User: The target is a TfoX N-terminal domain-containing protein from the FCB group.

Target sequence: MAKIKTEALIAELEEAASQLGLKVIYEKGDFVGGYCILRAEKLIVINKRFDLRHRASTLARSLAEVGIENLFLKPAVRSFIEEEMETANENTRNKRTES

Starting binder: SDANYKQEFFGLEVPLEDGGETATFLLILSENKNESIPKVYIKRLDKYASEISDDEIKKLAKKFMKEEKGITVPAYVFSDDD

Predicted starting complex, target first:
């Protein structure tokens, strides 16, 4: 499979957000970004101070929070989202270590 | 590696006079856990939000944060044209 360029990956992730009715908001600041719901608006907030890889990561993690099982996605894009979800889950497990 | 920011998102709706339309803004409350003074970033979410000046929405956002959320924040900033 051909490698996907980060710019193209971001475009695919933005298209996925559109399929889910999410509005992607780009802003600069001291914040992580992520998914939020404000009244009737479902938003993904992306911090432009981060490089494209981090922006793609935030988009993918936000999409995973909403759920992608009903989306049409290129296999590479779906794999990227699933990998980012797994990384996020690992960080959550490390934060809470009781079993 | 880990995010050092505590963040909160708020929606602010401001009715426009005479039109019955509502301008919508995203407010991002941000605190650096280690050092910085909290800030609120203001983002216009719709075309109606352009009807409200930067100075006016800063006043409204400050009022909203204090009156609705009980939070006094010293800095209100924009980064909406990039």
């Amino acid at each position: 499979m051909a490698k996907i360029k980060t710019e193209a990956l971001i475009a695919e992730l933005e298209e996925a957000a559109s399929q889910l009715g999410l509005k992607v908001i780009y802003e600069k600041g001291d914040f992580v970004g992520g998914y939020c719901i404000l009244r009737a608006e479902k938003l993904i907030v992306i911090n432009k101070r981060f490089d494209l890889r981090h922006r793609a990561s935030t988009l993918a993690r936000s999409l995973a929070e909403v759920g992608i099982e009903n989306l049409f996605l290129k296999p590479a894009v779906r794999s990227f989202i699933e990998e980012e979800m797994e990384t996020a889950n690992e960080n959550t497990r490390n934060k809470r270590t009781e079993s | 590696s880990d995010a050092n920011y505590k963040q909160e998102f708020f929606g602010l709706e401001v009715p426009l006079e005479d039109g019955g339309e509502t301008a919508t803004f995203l407010l991002i409350l941000s605190e650096n856990k280690n050092e910085s003074i909290p800030k609120v970033y203001i983002k216009r979410l719709d075309k109606y939000a352009s009807e409200i000046s930067d100075d006016e929405i800063k006043k409204l956002a400050k009022k909203f944060m204090k009156e609705e959320k009980g939070i006094t924040v010293p800095a209100y900033v924009f980064s909406d044209d990039d």

Expert: Every structure and binding outcome here is computed, and none has been measured.

User: Give a verdict on A3D+A23P+E31Q+R44K: tighter, looser or the same?

Expert: The same, by prediction. None of these binder positions makes steady contact with the target, before or after. The starting binder remains the template.

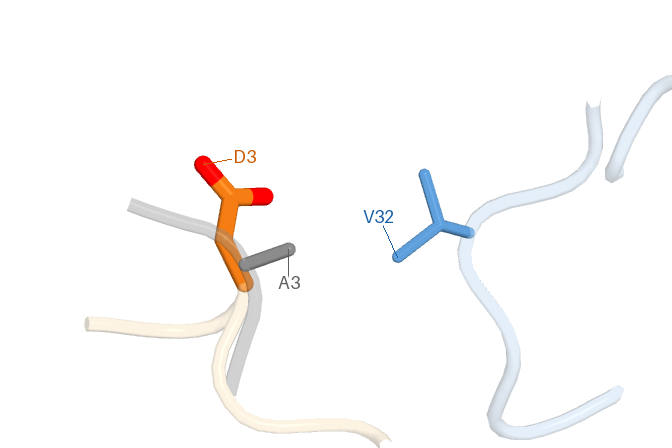
A3D near target V32, with the old side chain gray, the new one orange and the target blue. Here and below, any dashes link polar atoms that lie close in one sampled model; only those that persist from model to model count as bonds in the text.

User: Does L26W leave binding unchanged?

Expert: No, predicted binding goes down. L26, on the binder's second strand, rests against target L38. With tryptophan the complex cannot be modelled reliably, perhaps because the ring is too bulky.

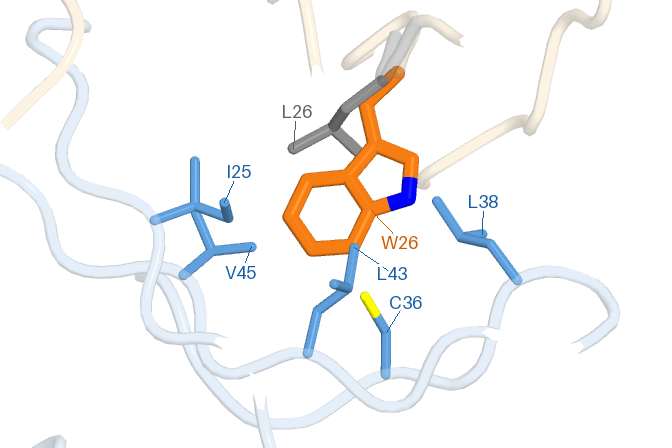
L26W overlaid on the template's pose, with target C36, L38 and V45.

User: Is E13N a good or bad idea?

Expert: Neither, as predicted binding holds steady. On the binder's first strand, asparagine gives up glutamate's salt bridge to target R39 but still lies against it. That charge pair seems dispensable in this template, which stays.

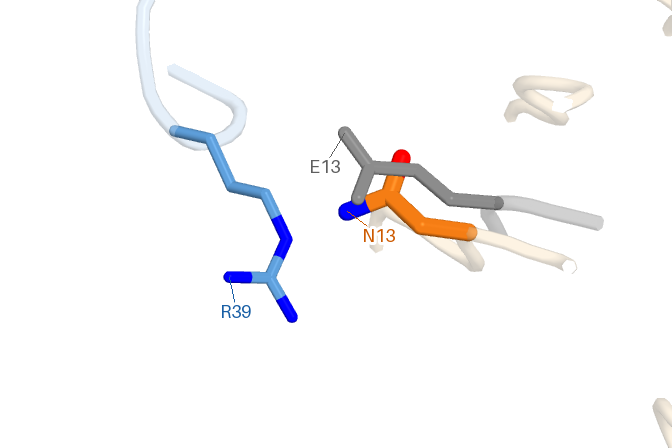
E13N beside target R39.

User: Classify Q7Y+S30E: enhancing, neutral or detrimental?

Expert: Detrimental, with no dependable pose predicted. In the template, binder Q7 hydrogen-bonds to the backbone of target V32 and G33, and binder S30 to that of target D30. Either replacement could disturb this hold on the target's loop.

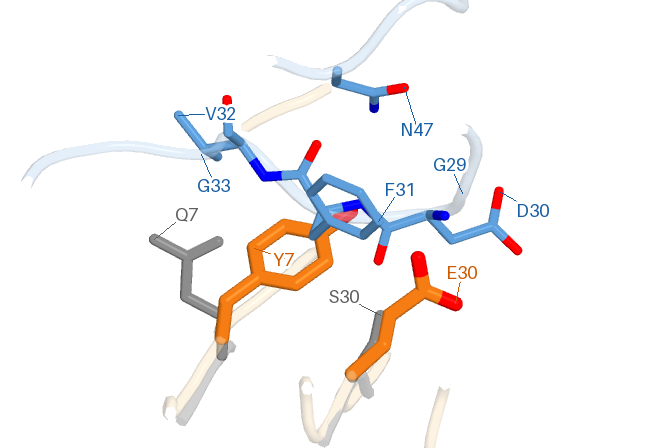
Q7Y+S30E overlaid on the template's pose, with target D30, V32 and G33.

User: Characterise the effect of Q7R.

Expert: Unfavourable: predicted binding suffers and the binder's placement becomes uncertain. This isolates position 7 on the first strand. Glutamine's amide probably fits the target's loop backbone in a way the longer, charged arginine cannot.

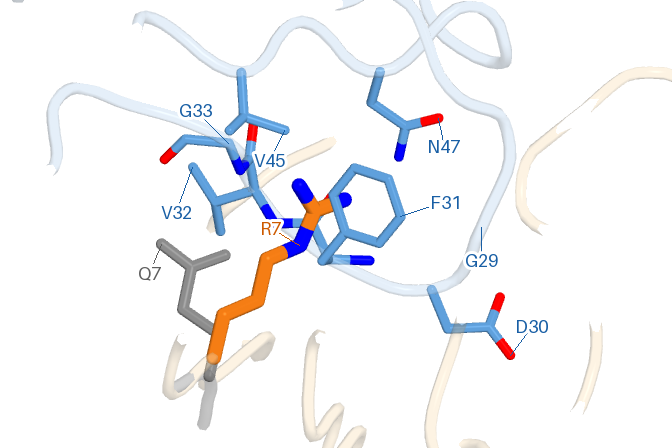
Q7R overlaid on the template's pose, with target F31, V32 and G33.

User: Is Q7Y+I28V+K43V+D80E tighter, looser or the same?

Expert: Looser, and the predicted docking is unreliable. Besides replacing Q7, it shortens binder I28, which meets target F31, and binder K43, which meets target I25 and E27. Binder D80 only grazes E27. No single replacement can be blamed.

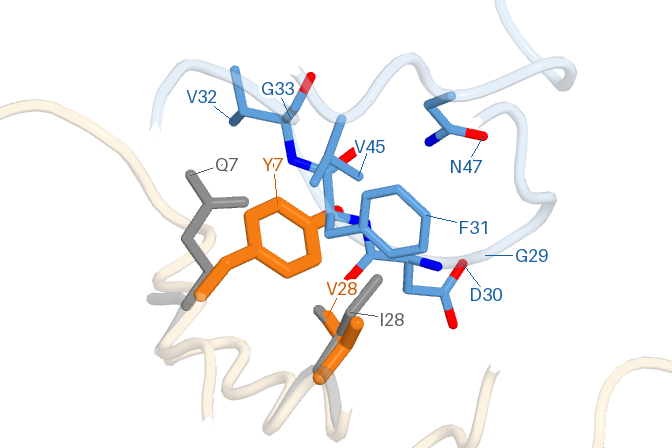
Q7Y+I28V overlaid on the template's pose, with target F31, V32 and V45.

User: Does P74S leave binding as it is?

Expert: No, predicted binding rises sharply, and this becomes the template. Neither residue at this fourth-strand position steadily touches the target. Elsewhere, binder Q7, Y41 and F78 gain packing on target G33, D30 and E27, respectively. Removing proline may let the strand settle better, but the contacts do not establish why.

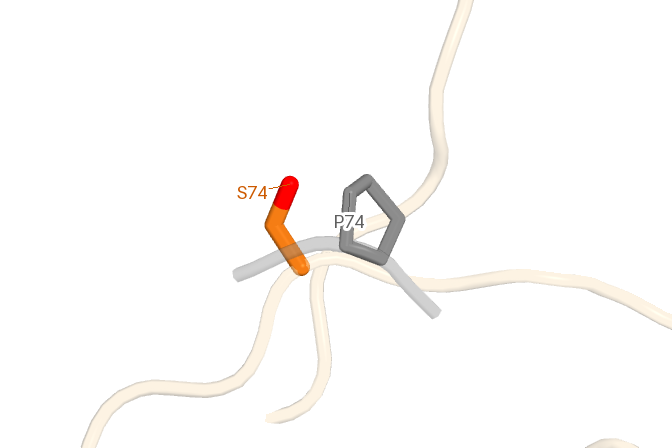
P74S, with no target residue close enough to draw.

User: Good idea or bad: Q7Y+S79E?

Expert: Bad, as predicted binding drops. Y7 lies against target F31, V32 and G33 and bonds to G33's backbone, but glutamine's hydrogen bond to V32 is gone. Binder position 79 only brushes target E27 either way, so that lost bond is a plausible cause.

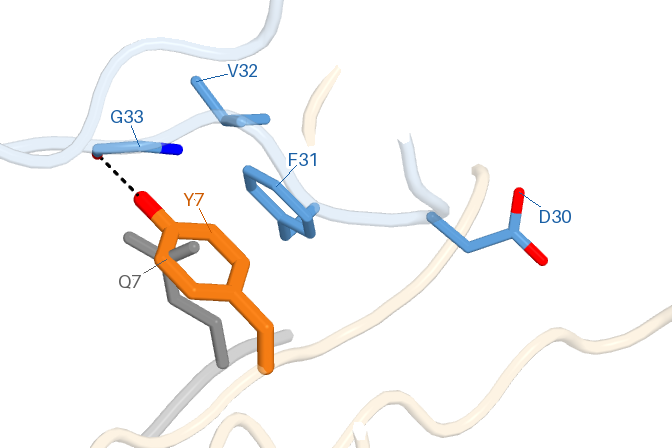
Q7Y beside target F31, V32 and G33.

User: How would you classify Q7M+F10L+S30M+F78W?

Expert: Strongly detrimental, with no trustworthy predicted pose. Methionines cannot reproduce the hydrogen bonds of binder Q7 and S30. Binder F78, which rests on target E27 and F31, also grows, while binder F10 has little contact to lose. Their separate effects are unknown.

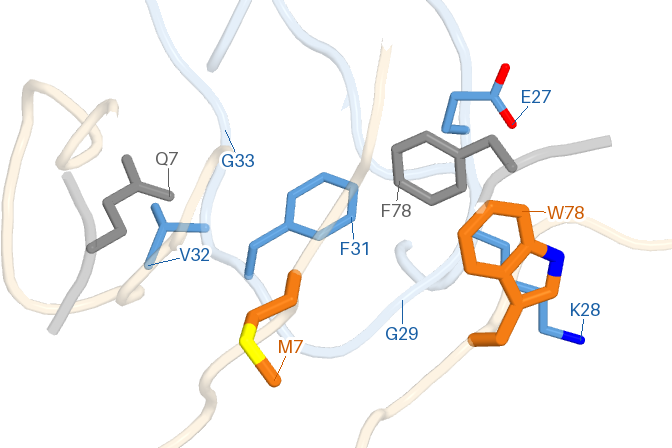
Q7M+F78W overlaid on the template's pose, with target E27, F31 and V32.

User: Characterise G11E+L29Y+E31K+S36P.

Expert: Favourable: predicted binding improves, making this the template. On the binder's first strand, G11 scarcely reaches target L38, whereas E11 packs against L38 and R39 and hydrogen-bonds to R39's backbone. The other three make no steady contact. Binder N32 also gains a bond to target D30, while binder L45 loses one to target K23. This variant alone cannot assign credit.

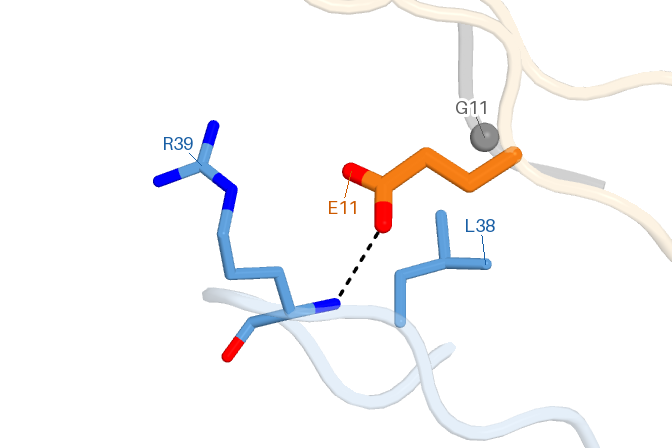
G11E beside target L38 and R39.

User: What is the verdict on D2I+Q7W?

Expert: Much looser, by prediction. W7 still covers target V32 and G33 but loses both backbone hydrogen bonds. In the binder's opening loop, I2 loses aspartate's contact with V32. Binder Y5 and N32 also stop bonding to target D30, suggesting a weaker grip on that whole loop.

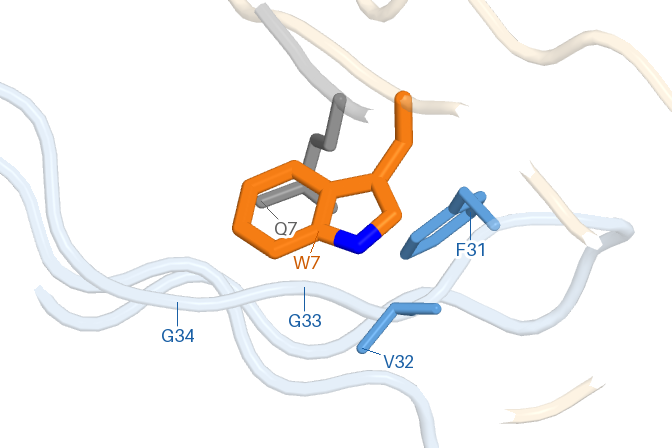
Q7W beside target F31 through G34.

User: Does A3W+E13Y leave binding unchanged?

Expert: No, predicted binding falls steeply. Y13 trades the salt bridge to target R39 for packing and a hydrogen bond, W3 skims target K95, and some contacts with target D30 and G34 disappear. Since E13N was tolerated earlier, added bulk may matter more than lost charge, though neither replacement is isolated.

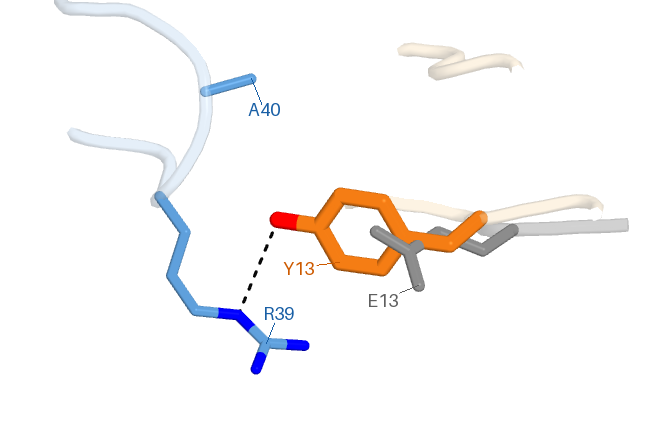
E13Y beside target R39 and A40.

User: Is D2E+Y5R+F9I+Y41L a good or bad idea?

Expert: Very bad for predicted binding, and no convincing pose emerges. Three binder aromatics go at once: Y5 on target D30 and V32, F9 on target G33, G34, C36 and V45, and Y41 on target G29 through F31. Their broad rings probably suit this glycine-rich surface, though binder D2 changes too.

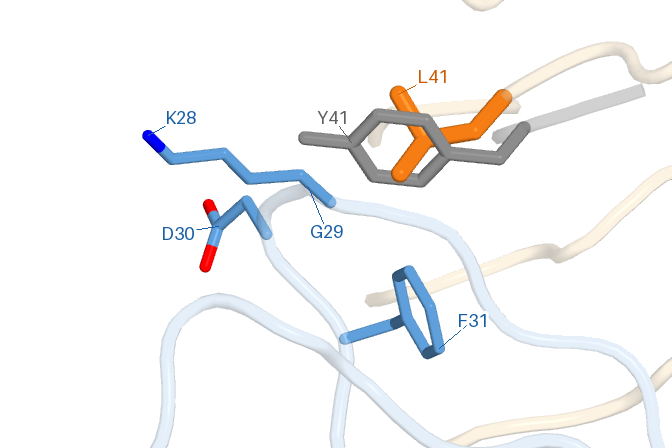
Y41L beside target K28 through F31.

User: Classify E13K+L26G+N32H+D80N.

Expert: Strongly detrimental, leaving the predicted arrangement unresolved. K13 would put a positive charge by target R39, G26 removes the side chain touching target L38, and H32 replaces a hydrogen-bond partner of target D30. Any could contribute, while binder D80 has no steady contact.

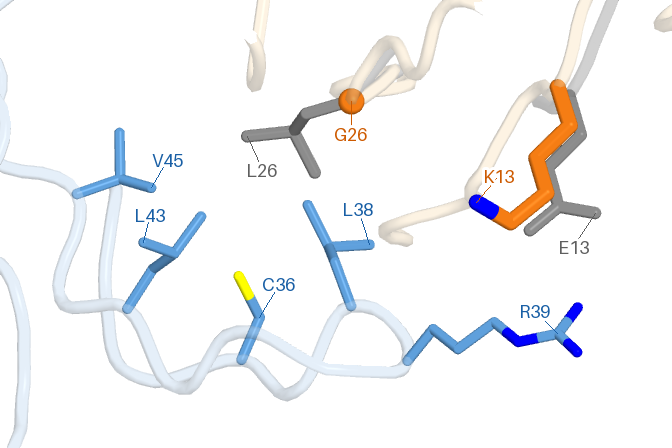
L26G+E13K overlaid on the template's pose, with target C36, L38 and R39.

User: What is the effect of E11G?

Expert: Unfavourable: predicted binding suffers. Glycine gives up the packing on target L38 and R39 and the bond to R39's backbone, and several contacts with target D30 fade. This lone reversal shows that binder E11 contributes to the template.

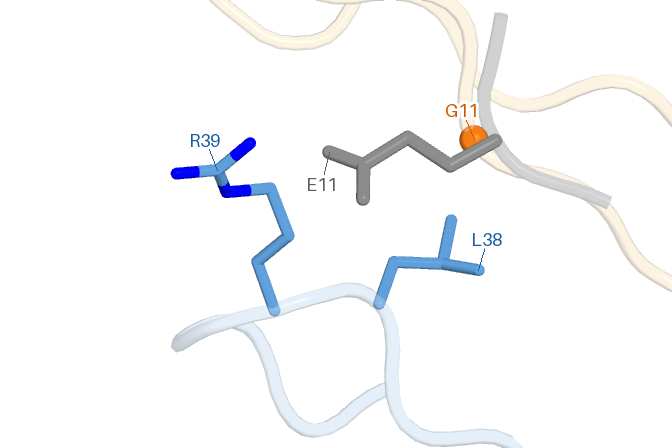
E11G beside target L38 and R39.

User: Tighter, looser or the same with E11G+F78L?

Expert: Predicted to be far looser. On top of losing E11's contacts, the binder's tail keeps touching target E27 but lets go of target F31. The drop exceeds that of E11G alone, suggesting that F78's ring matters.

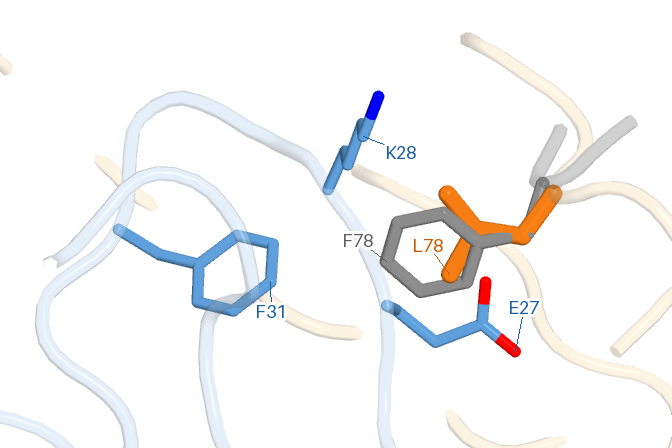
F78L beside target E27, K28 and F31.

User: Is binding unchanged by L45H+I71L?

Expert: No, predicted binding goes up, and this becomes the template. In a binder loop, H45 settles against target L38 and E41, which leucine hardly reaches. Binder T24 now packs on target L38 and R39 and hydrogen-bonds to R39. Polar histidine may suit this partly charged patch, but a role for position 71, which has no steady contact, cannot be excluded.

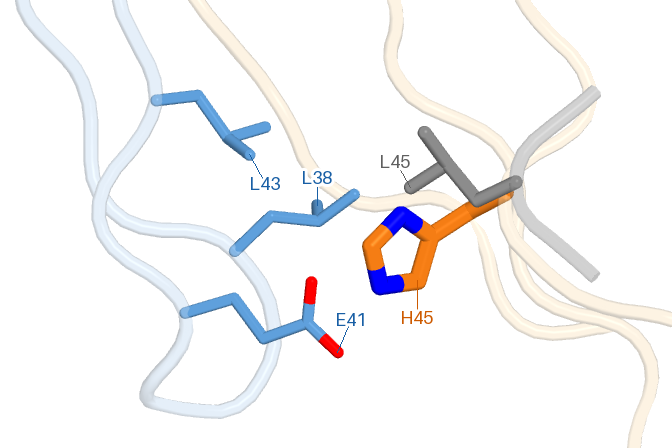
L45H beside target L38, E41 and L43.

User: Is K43Y a good or bad idea?

Expert: Neither, since predicted binding holds steady. On the binder's third strand, tyrosine keeps the packing on target I25 and exchanges a salt bridge to target E27 for a hydrogen bond to target K23. These may offset each other, and the template keeps K43.

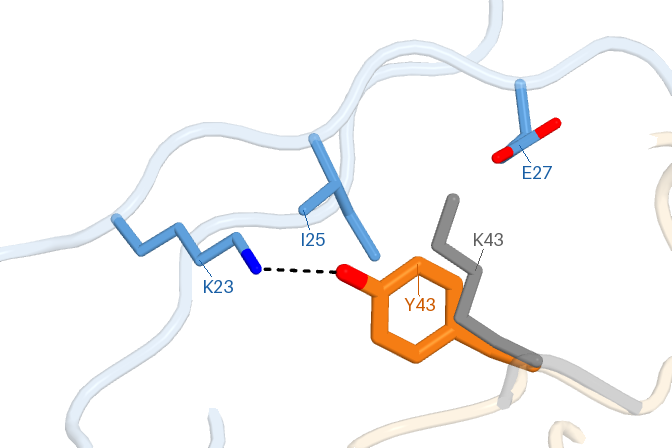
K43Y beside target K23, I25 and E27.

User: Which design is best overall, and what does this target want?

Expert: The best carries P74S, G11E+L29Y+E31K+S36P and L45H+I71L. It has a confidently modelled interface and is predicted to bind far better than the start.

Final binder: SDANYKQEFFELEVPLEDGGETATFLLIYSKNKNEPIPKVYIKRHDKYASEISDDEIKKLAKKFMKEEKGLTVSAYVFSDDD

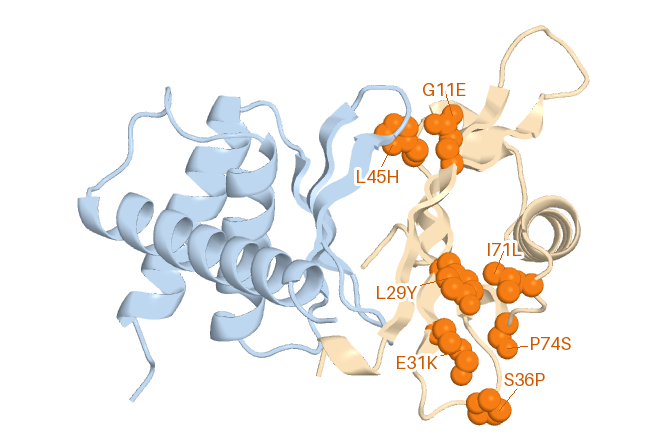
The final complex, with the target pale blue, the binder pale orange and side chains that differ from the start as orange spheres.

At the target's G29 to G33 loop, the predictions favor hydrogen bonds from binder Q7, S30 and N32, with binder K39 pairing with target D30. They favor keeping binder aromatics Y5, F9, Y41 and F78 over this loop and the neighbouring strands, with binder I28 against target F31 and V45.

Around target L38 and R39, they favor binder E11, a medium-sized hydrophobe at 26 and H45, supported by T24. Away from the interface, serine is preferred to proline at binder position 74. Binder position 13 tolerates asparagine, and 43 accepts lysine or tyrosine.

The predictions argue against replacing binder Q7, putting tryptophan at 26, returning 11 to glycine, shrinking F78 or removing several interface aromatics together.